# Fitting a nanobody to the acidic helices of a DUF1993 protein

A helical surface lined with aspartate and glutamate is awkward to bind. Covering a carboxylate strips away its water, so a binder has to supply a hydrogen bond or positive charge in return, while also fitting the histidines and leucines nearby. The target here was a DUF1993 domain-containing protein from Alphaproteobacteria.

Target sequence: MIENPNFDDVPISSIEHYLDQSGKLLEIVTQRPDAADLLAVQLAPDTFDTGFHLAVAIQFAARAVCIPGGATVPEIIEPYSITSLHALHREVLEALDNAPSIHWTSKVSHVAGNAHLTQTTADYVLRFAFPNMLFHLSQAYAGLRLSGLPIGKADFDGLHEY

Starting nanobody: QVKLEESGGGLVQAGGSLRLSCAASGRGLEFYAFGWFRQTPGKERELVAAISNDGGITHYADSVKGRFTISRDNAKSTVYLQMNSLKPEDTAVYYCAAKRLFYDYPYWGPGTQVTVSS

Backbone model:
Amino acid sequence: MIENPNFDDVPISSIEHYLDQSGKLLEIVTQRPDAADLLAVQLAPDTFDTGFHLAVAIQFAARAVCIPGGATVPEIIEPYSITSLHALHREVLEALDNAPSIHWTSKVSHVAGNAHLTQTTADYVLRFAFPNMLFHLSQAYAGLRLSGLPIGKADFDGLHEY
Amino acid sequence: QVKLEESGGGLVQAGGSLRLSCAASGRGLEFYAFGWFRQTPGKERELVAAISNDGGITHYADSVKGRFTISRDNAKSTVYLQMNSLKPEDTAVYYCAAKRLFYDYPYWGPGTQVTVSS
């Protein structure tokens, strides 16, 4: 399975990779004495904070992998504390481990803001869910950078070296 | 769910060798680190050897350093423990376990018995 990936599994392994990266970023914040302040950072005054972006990014991994097969997705519970974010991360890892096999041509009906969408599973995962996971993870990364954490692209993608 | 099953245990003379295998199945095995643990009756399981998800980092208990080698073959979804220069005190049930990131080991095999006779 692992060394000879089925190309149908490549989107899922990419989501699992960035779920791991979200855990590593969360652990960096966890080690800081100012962790609660870091999670409260907003990129602009009327926007969501870093803790929200981490929670939603982590949940989108479960939305991507679990919803197409009809499995439930762990709920986000306020406040977005270190404890609640780690609990969510563990729950999402478990949800992915238990997720049904994906049928890429099956249909997913869902809501994005006020939009009611029906997409193939492939389109749902690759156009909607995974990009939204990365969007929120990027916003969380930006909030941490704005706060002065010495993190770089290697901390985001786990692939770059400097 | 990650499922683990050990094999390769048995009876061996002191100074001999055994190779344990751990067959893993499940989604996302490339994201898991693996460990070999052993347990003698009346004692807690002890970590014997561990290997990172990419195979780049290994760890060994002091009692087995230089004698045991952990490895993984991701194409076969299998983790190995090569046990050389076996001693009677290596007699135990050996368990394979898997973990992800900094979380504790949630997945365990049923174990395989290794008995080293003097």

None of these nanobodies was made or assayed, so all structures and binding effects are computed predictions. Numbering runs sequentially along each chain, without an antibody scheme. Each round mutated the template, meaning the best design so far, and mutated positions always belong to the nanobody.

## Round 1: histidine in place of Leu29, isoleucine in place of Leu101, arginine in place of Tyr103

In CDR3, Leu101 rested on target Asp20 and Lys24, while Tyr103 hydrogen-bonded to target His89 and covered Arg90 and Leu93. Leu29, in CDR1, had no lasting contact. The variant was predicted to bind much more weakly, with no reliable pose. Arginine may have been repelled by target Arg90.

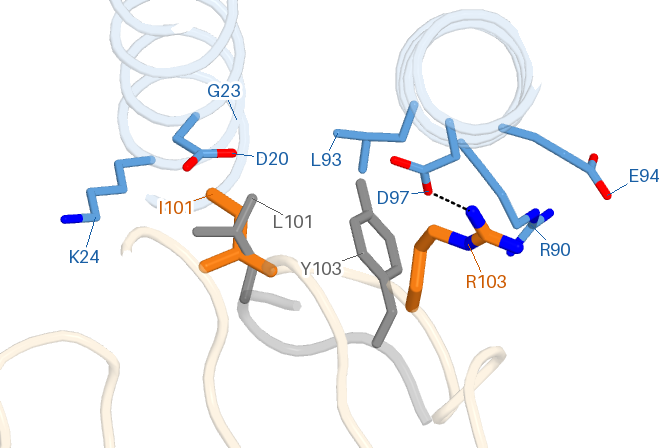
Arg103 and Ile101 near target Asp20, Lys24, Arg90 and Leu93, with old side chains gray, new ones orange and target residues blue. The close-ups each come from a single predicted structure, whose polar contacts are dashed; the discussion ignores those that don't recur across predictions.

## Round 2: serine in place of Glu30, arginine in place of Tyr32

Both sat in CDR1, where Glu30 grazed target Ser13 and Tyr32 hydrogen-bonded to target Asp97. Predicted binding was far weaker. Arginine seems a natural partner for aspartate, but no credible complex emerged to explain the loss.

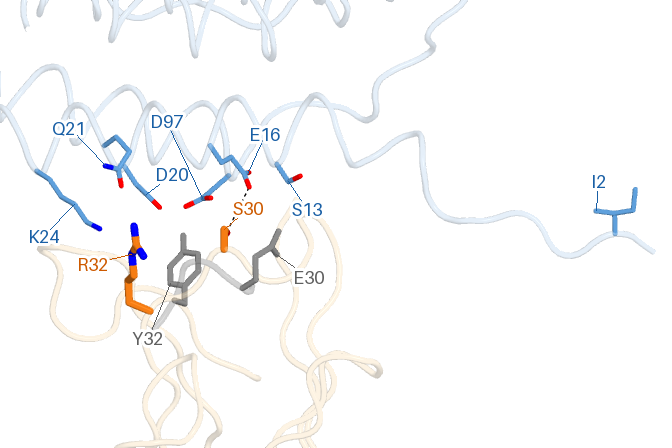
Arg32 and Ser30 with target Ser13, Glu16 and Asp97.

## Round 3: arginine in place of Tyr32, proline in place of Asp104

Tyr32 was bonded to target Asp97, whereas Asp104 in CDR3 had no regular partner. This pair was also predicted to bind much more weakly. Its placement was uncertain, leaving the cause open.

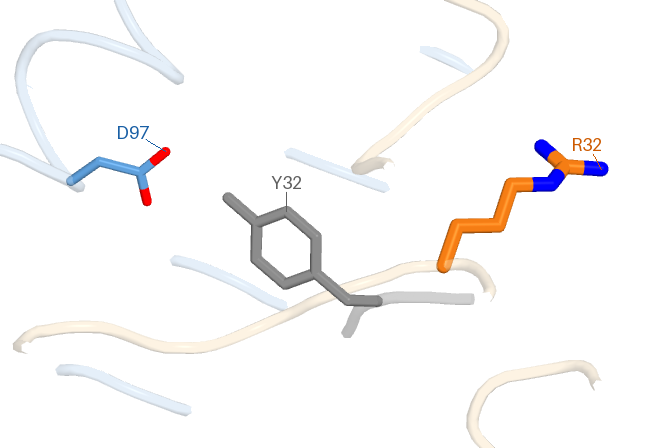
Arg32 by target Asp97, overlaid on the template's pose.

## Round 4: aspartate in place of Gly26, isoleucine in place of Phe31 and Leu101

In CDR1, Gly26 made no steady contact, but Phe31 lay across target Ser13, Glu16 and His17. Leu101 met target Asp20 and Lys24. Computed affinity fell sharply, and the pose became unreliable. Isoleucine branches near the backbone and may have fitted these surfaces poorly.

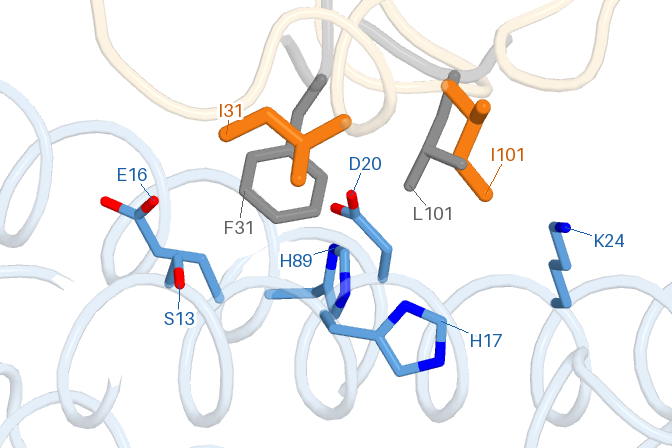
Ile31 and Ile101 near target Ser13, His17, Asp20 and Lys24.

## Round 5: glutamine in place of Gly26, phenylalanine in place of Tyr103

Gly26 had no partner, and Tyr103 hydrogen-bonded to target His89. The model predicted much weaker binding and could not settle on a complex. Phenylalanine lacks the hydroxyl for that bond, although losing a flexible glycine could also have hurt.

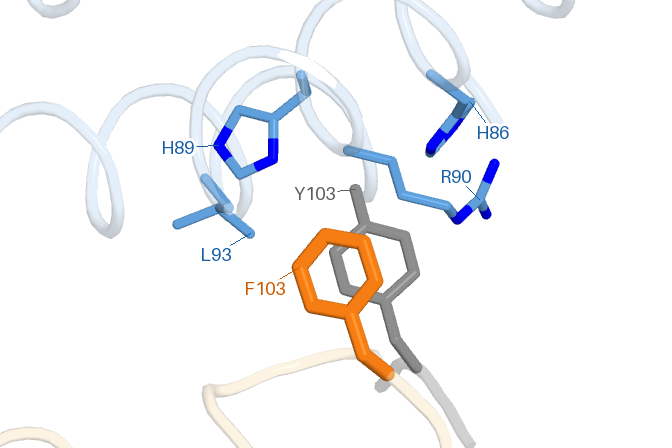
Phe103 among target His86, His89, Arg90 and Leu93.

## Round 6: glutamine in place of Leu29 and Tyr107

Leu29 stayed off the interface, while Tyr107 in CDR3 hydrogen-bonded to target Asp97. Far weaker binding was predicted, without a trustworthy pose. Glutamine can donate hydrogen bonds but may have been too short here.

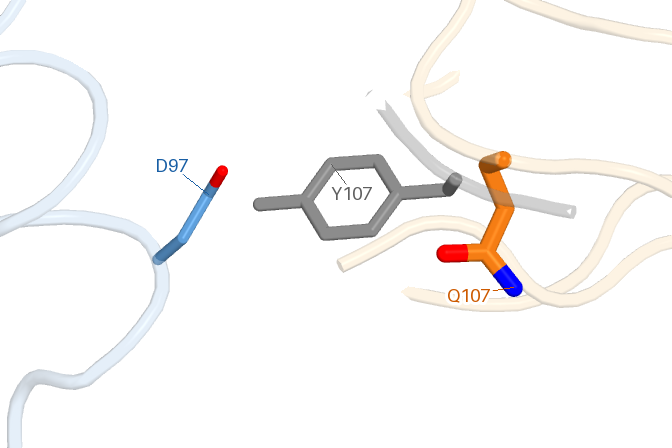
Gln107 and target Asp97.

## Round 7: glutamine in place of Gly28, valine in place of Phe31, leucine in place of Phe102

Gly28 in CDR1 brushed target Glu16, and Phe31 covered the Ser13 patch. Phe102 in CDR3 lay on target Gly23, Glu27 and His86. The variant was expected to bind much more weakly and had no dependable placement. Glycine leaves a flat opening on a helix, which a ring may cover better than leucine.

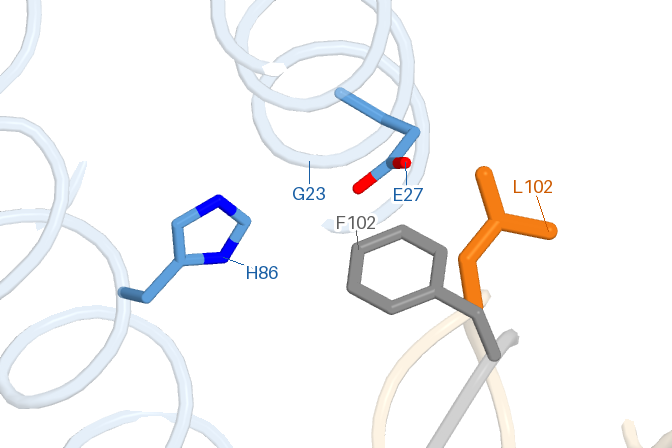
Leu102 with target Gly23, Glu27 and His86.

## Round 8: tyrosine in place of Gly28, glutamine in place of Phe31, tyrosine in place of Phe102

These positions faced target Glu16, the Ser13 patch and the Gly23 patch, respectively. Predicted binding again dropped steeply, with no clear pose. Added bulk or polarity at any of them could have been responsible.

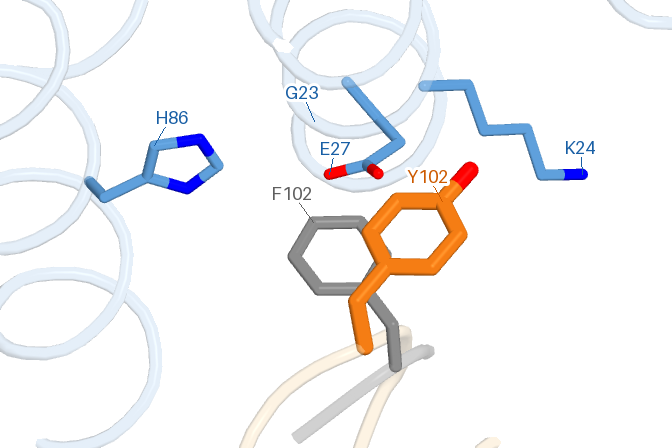
Tyr102 with target Gly23, Lys24, Glu27 and His86.

## Round 9: tyrosine in place of Phe31, asparagine in place of Tyr32, tyrosine in place of Arg100

Phe31 covered target His17, and Tyr32 bonded to target Asp97. Arg100 in CDR3 formed salt bridges with target Glu16 and Asp20, hydrogen-bonded to the Glu16 backbone and touched Leu93. The prediction was much weaker binding, with the pose unresolved. Losing the charge that paired with those acids was a plausible cause.

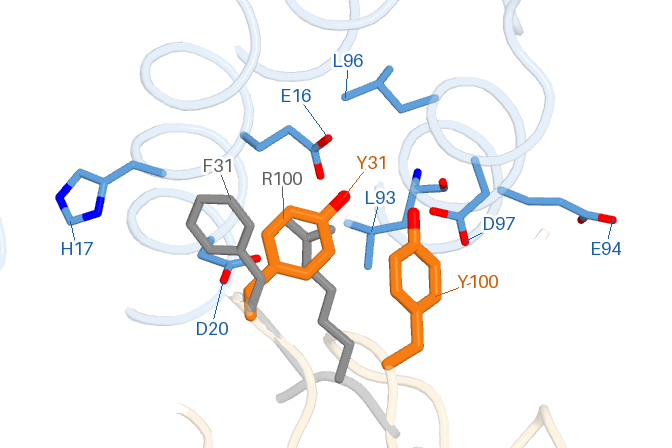
Tyr100 and Tyr31 near target Glu16, His17 and Asp20, superimposed on the template's pose.

## Round 10: aspartate in place of Arg100, valine in place of Leu101

Arg100 bridged target Glu16 and Asp20, and Leu101 leaned on Asp20 and Lys24. This variant was predicted to bind far more weakly and could not be placed reliably. Aspartate probably turned attraction into repulsion.

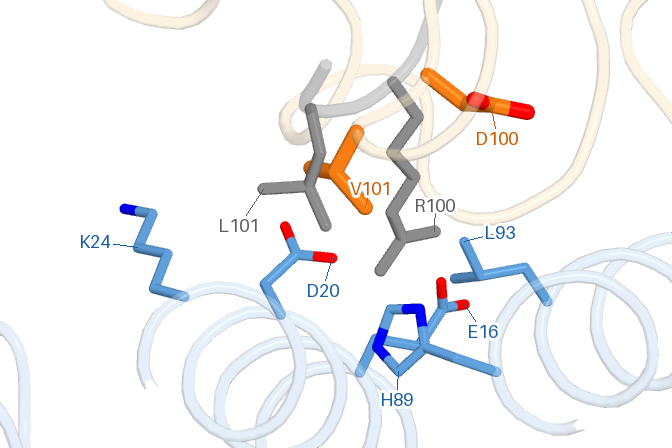
Asp100 and Val101 near target Glu16, Asp20 and Lys24, overlaid on the template's pose.

## Round 11: serine in place of Gly28, proline in place of Asp104

Gly28 only skimmed target Glu16, and Asp104 had no partner. The pair was predicted to bind more tightly and became the template. Ser28 hydrogen-bonded to Glu16, while Pro104 made no steady contact. Proline may have stiffened CDR3 or helped by removing a negative charge, but the two mutations' shares could not be separated.

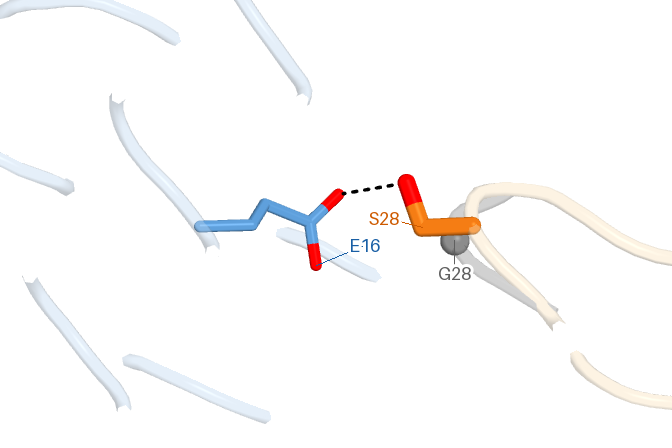
Ser28 beside target Glu16.

## Round 12: arginine in place of Tyr32, aspartate in place of Ala33 and Gly56

Tyr32 hydrogen-bonded to target Asp97, while Ala33 in CDR1 and Gly56 in CDR2 had no lasting contacts. Tighter binding was predicted, and all three were carried forward. Arg32 formed a salt bridge with Asp97, and neither new aspartate engaged the target. Given rounds 2 and 3, any benefit from arginine apparently depended on the surrounding sequence.

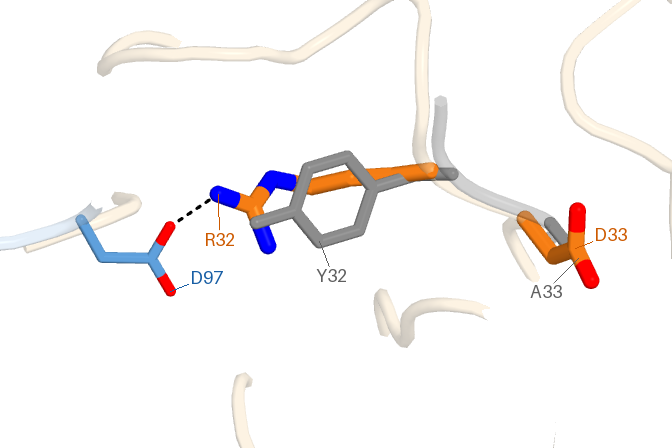
Arg32 and Asp33 with target Asp97.

## Round 13: leucine in place of Phe31, methionine in place of Arg32

Phe31 lay on target Ser13, Glu16 and His17, and Arg32 paired with Asp97. Modelled binding weakened greatly, and no convincing pose remained. Losing the ring, the salt bridge or both could account for it.

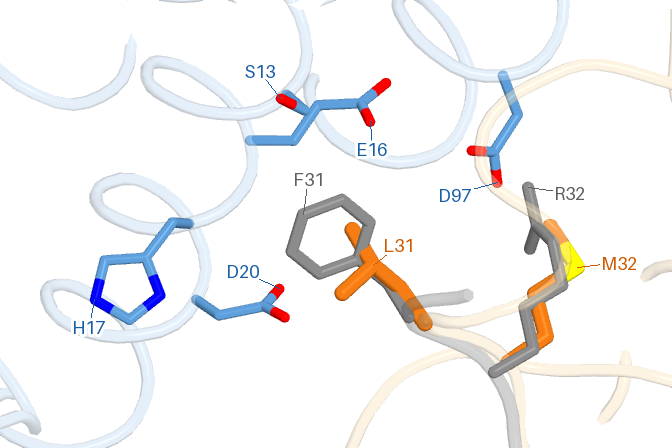
Leu31 and Met32 near target Ser13, Glu16, His17 and Asp97.

## Round 14: tyrosine in place of Arg100, tryptophan in place of Tyr107

Arg100 held target Glu16 and Asp20, while Tyr107 both touched and hydrogen-bonded to Asp97. The variant was predicted to bind much more weakly, its placement doubtful. As in round 9, neutral tyrosine could not supply the salt bridges, and bulky tryptophan may have added a clash.

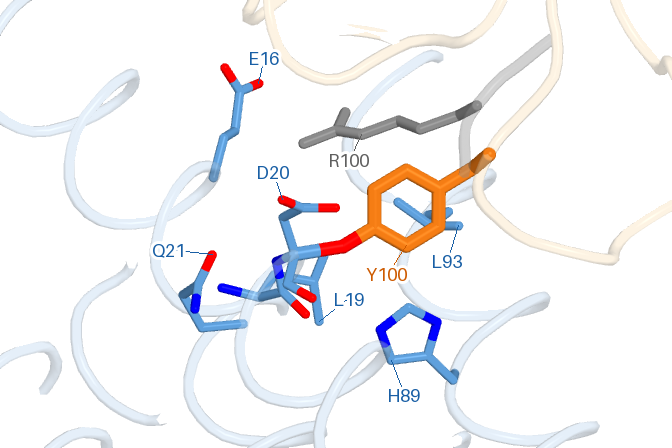
Tyr100 among target Glu16, Asp20, His89 and Leu93.

## Round 15: glycine in place of Ser28, alanine in place of Pro106

Ser28 hydrogen-bonded to target Glu16, and Pro106 in CDR3 had no steady contact. This combination was predicted to bind more tightly and became the template. Gly28 merely grazed Glu16, and Ala106 stayed off the target. The nanobody's Arg27 now lay against target Ile12 and Glu16, while Arg100 lost its packing against Glu16 but kept the salt bridge. The loops may have resettled, and the serine's hydrogen bond appeared dispensable.

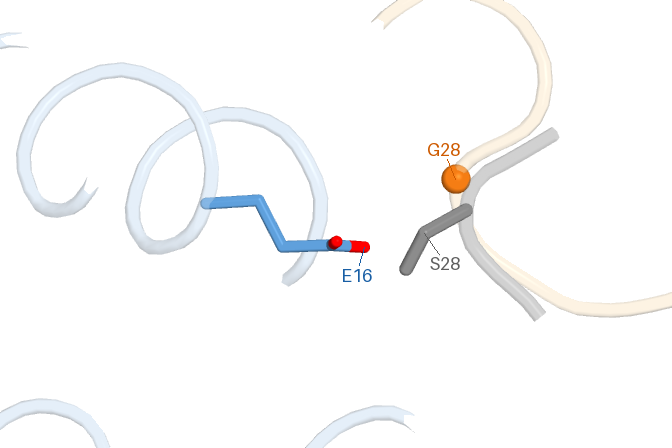
Gly28 beside target Glu16.

## Round 16: arginine in place of Phe31, tyrosine in place of Phe102, histidine in place of Tyr107

The original rings covered the target's Ser13 patch, Gly23 patch and Asp97, respectively. Predicted binding was much weaker. Yet Arg31 hydrogen-bonded to target Ser13 and formed a salt bridge with Glu16. Tyr102 kept the packing and added bonds to His86 and the Gly23 backbone, and His107 still bonded to Asp97. However, packing at positions 31 and 107 disappeared, as did Arg100's bridge to Glu16. The new polar contacts probably could not repay those losses.

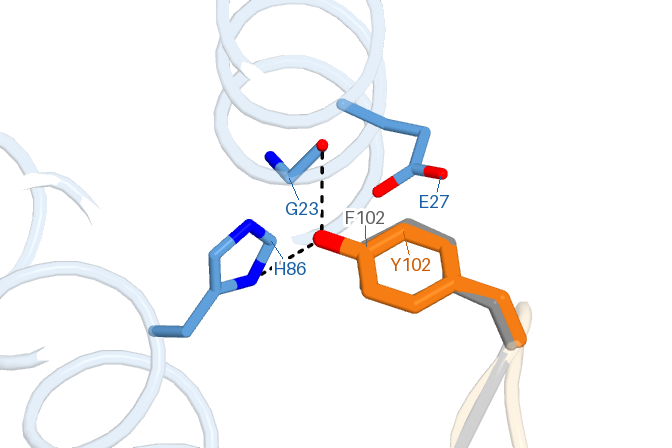
Tyr102 with target Gly23, Glu27 and His86.

## Round 17: threonine in place of Glu30, leucine in place of Pro104

Glu30 lightly touched target Ser13, and Pro104 by now brushed target Arg90. The variant was predicted to bind more weakly, so the template stood. Neither new residue made steady contact, and Tyr103 lost a hydrogen bond it had acquired to target His86. Proline may have been holding its neighbor in position.

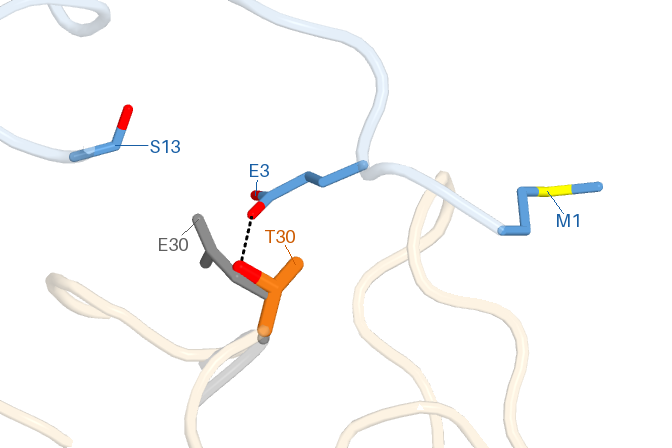
Thr30 near target Met1, Glu3 and Ser13.

## What the predictions favor

The best design came from round 15 and carried Arg32, Asp33, Asp56, Pro104 and Ala106. It was predicted to bind much more tightly than the starting nanobody, with moderate confidence in its interface.

Final nanobody: QVKLEESGGGLVQAGGSLRLSCAASGRGLEFRDFGWFRQTPGKERELVAAISNDGDITHYADSVKGRFTISRDNAKSTVYLQMNSLKPEDTAVYYCAAKRLFYPYAYWGPGTQVTVSS

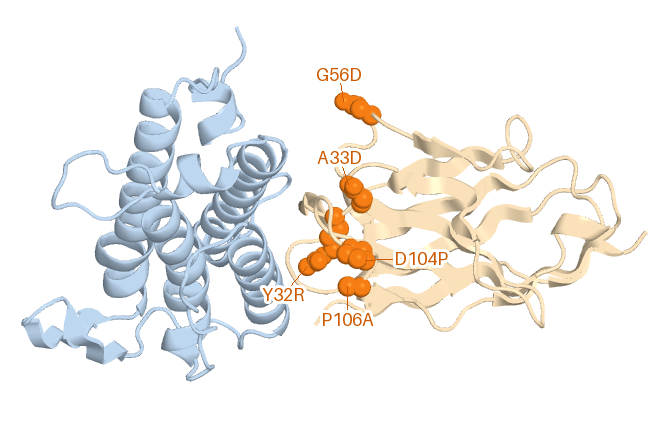
The final complex, with the target pale blue, the nanobody pale orange and side chains that differ from the start as orange spheres.

The predictions favor positive charge facing the target's acids: Arg100 at Glu16 and Asp20 and, in a suitable background, Arg32 at Asp97. They favor phenylalanine at 31 over target Ser13 and His17, phenylalanine at 102 over Gly23, and leucine at 101 against Asp20 and Lys24. Tyrosine suits 103, at target His86, His89 and Leu93, and 107, at Asp97, where it offers both a ring and a hydroxyl. The nanobody's Gln1, Val2 and Arg27 complete the edge of the interface.

Avoid removing Arg100's charge or trading ring packing for extra polar bonds. Apart from position 32, the predicted gains involved positions with little or no initial contact, which makes those the better places to explore. Every mutation came with others, so each single-residue preference remains an inference.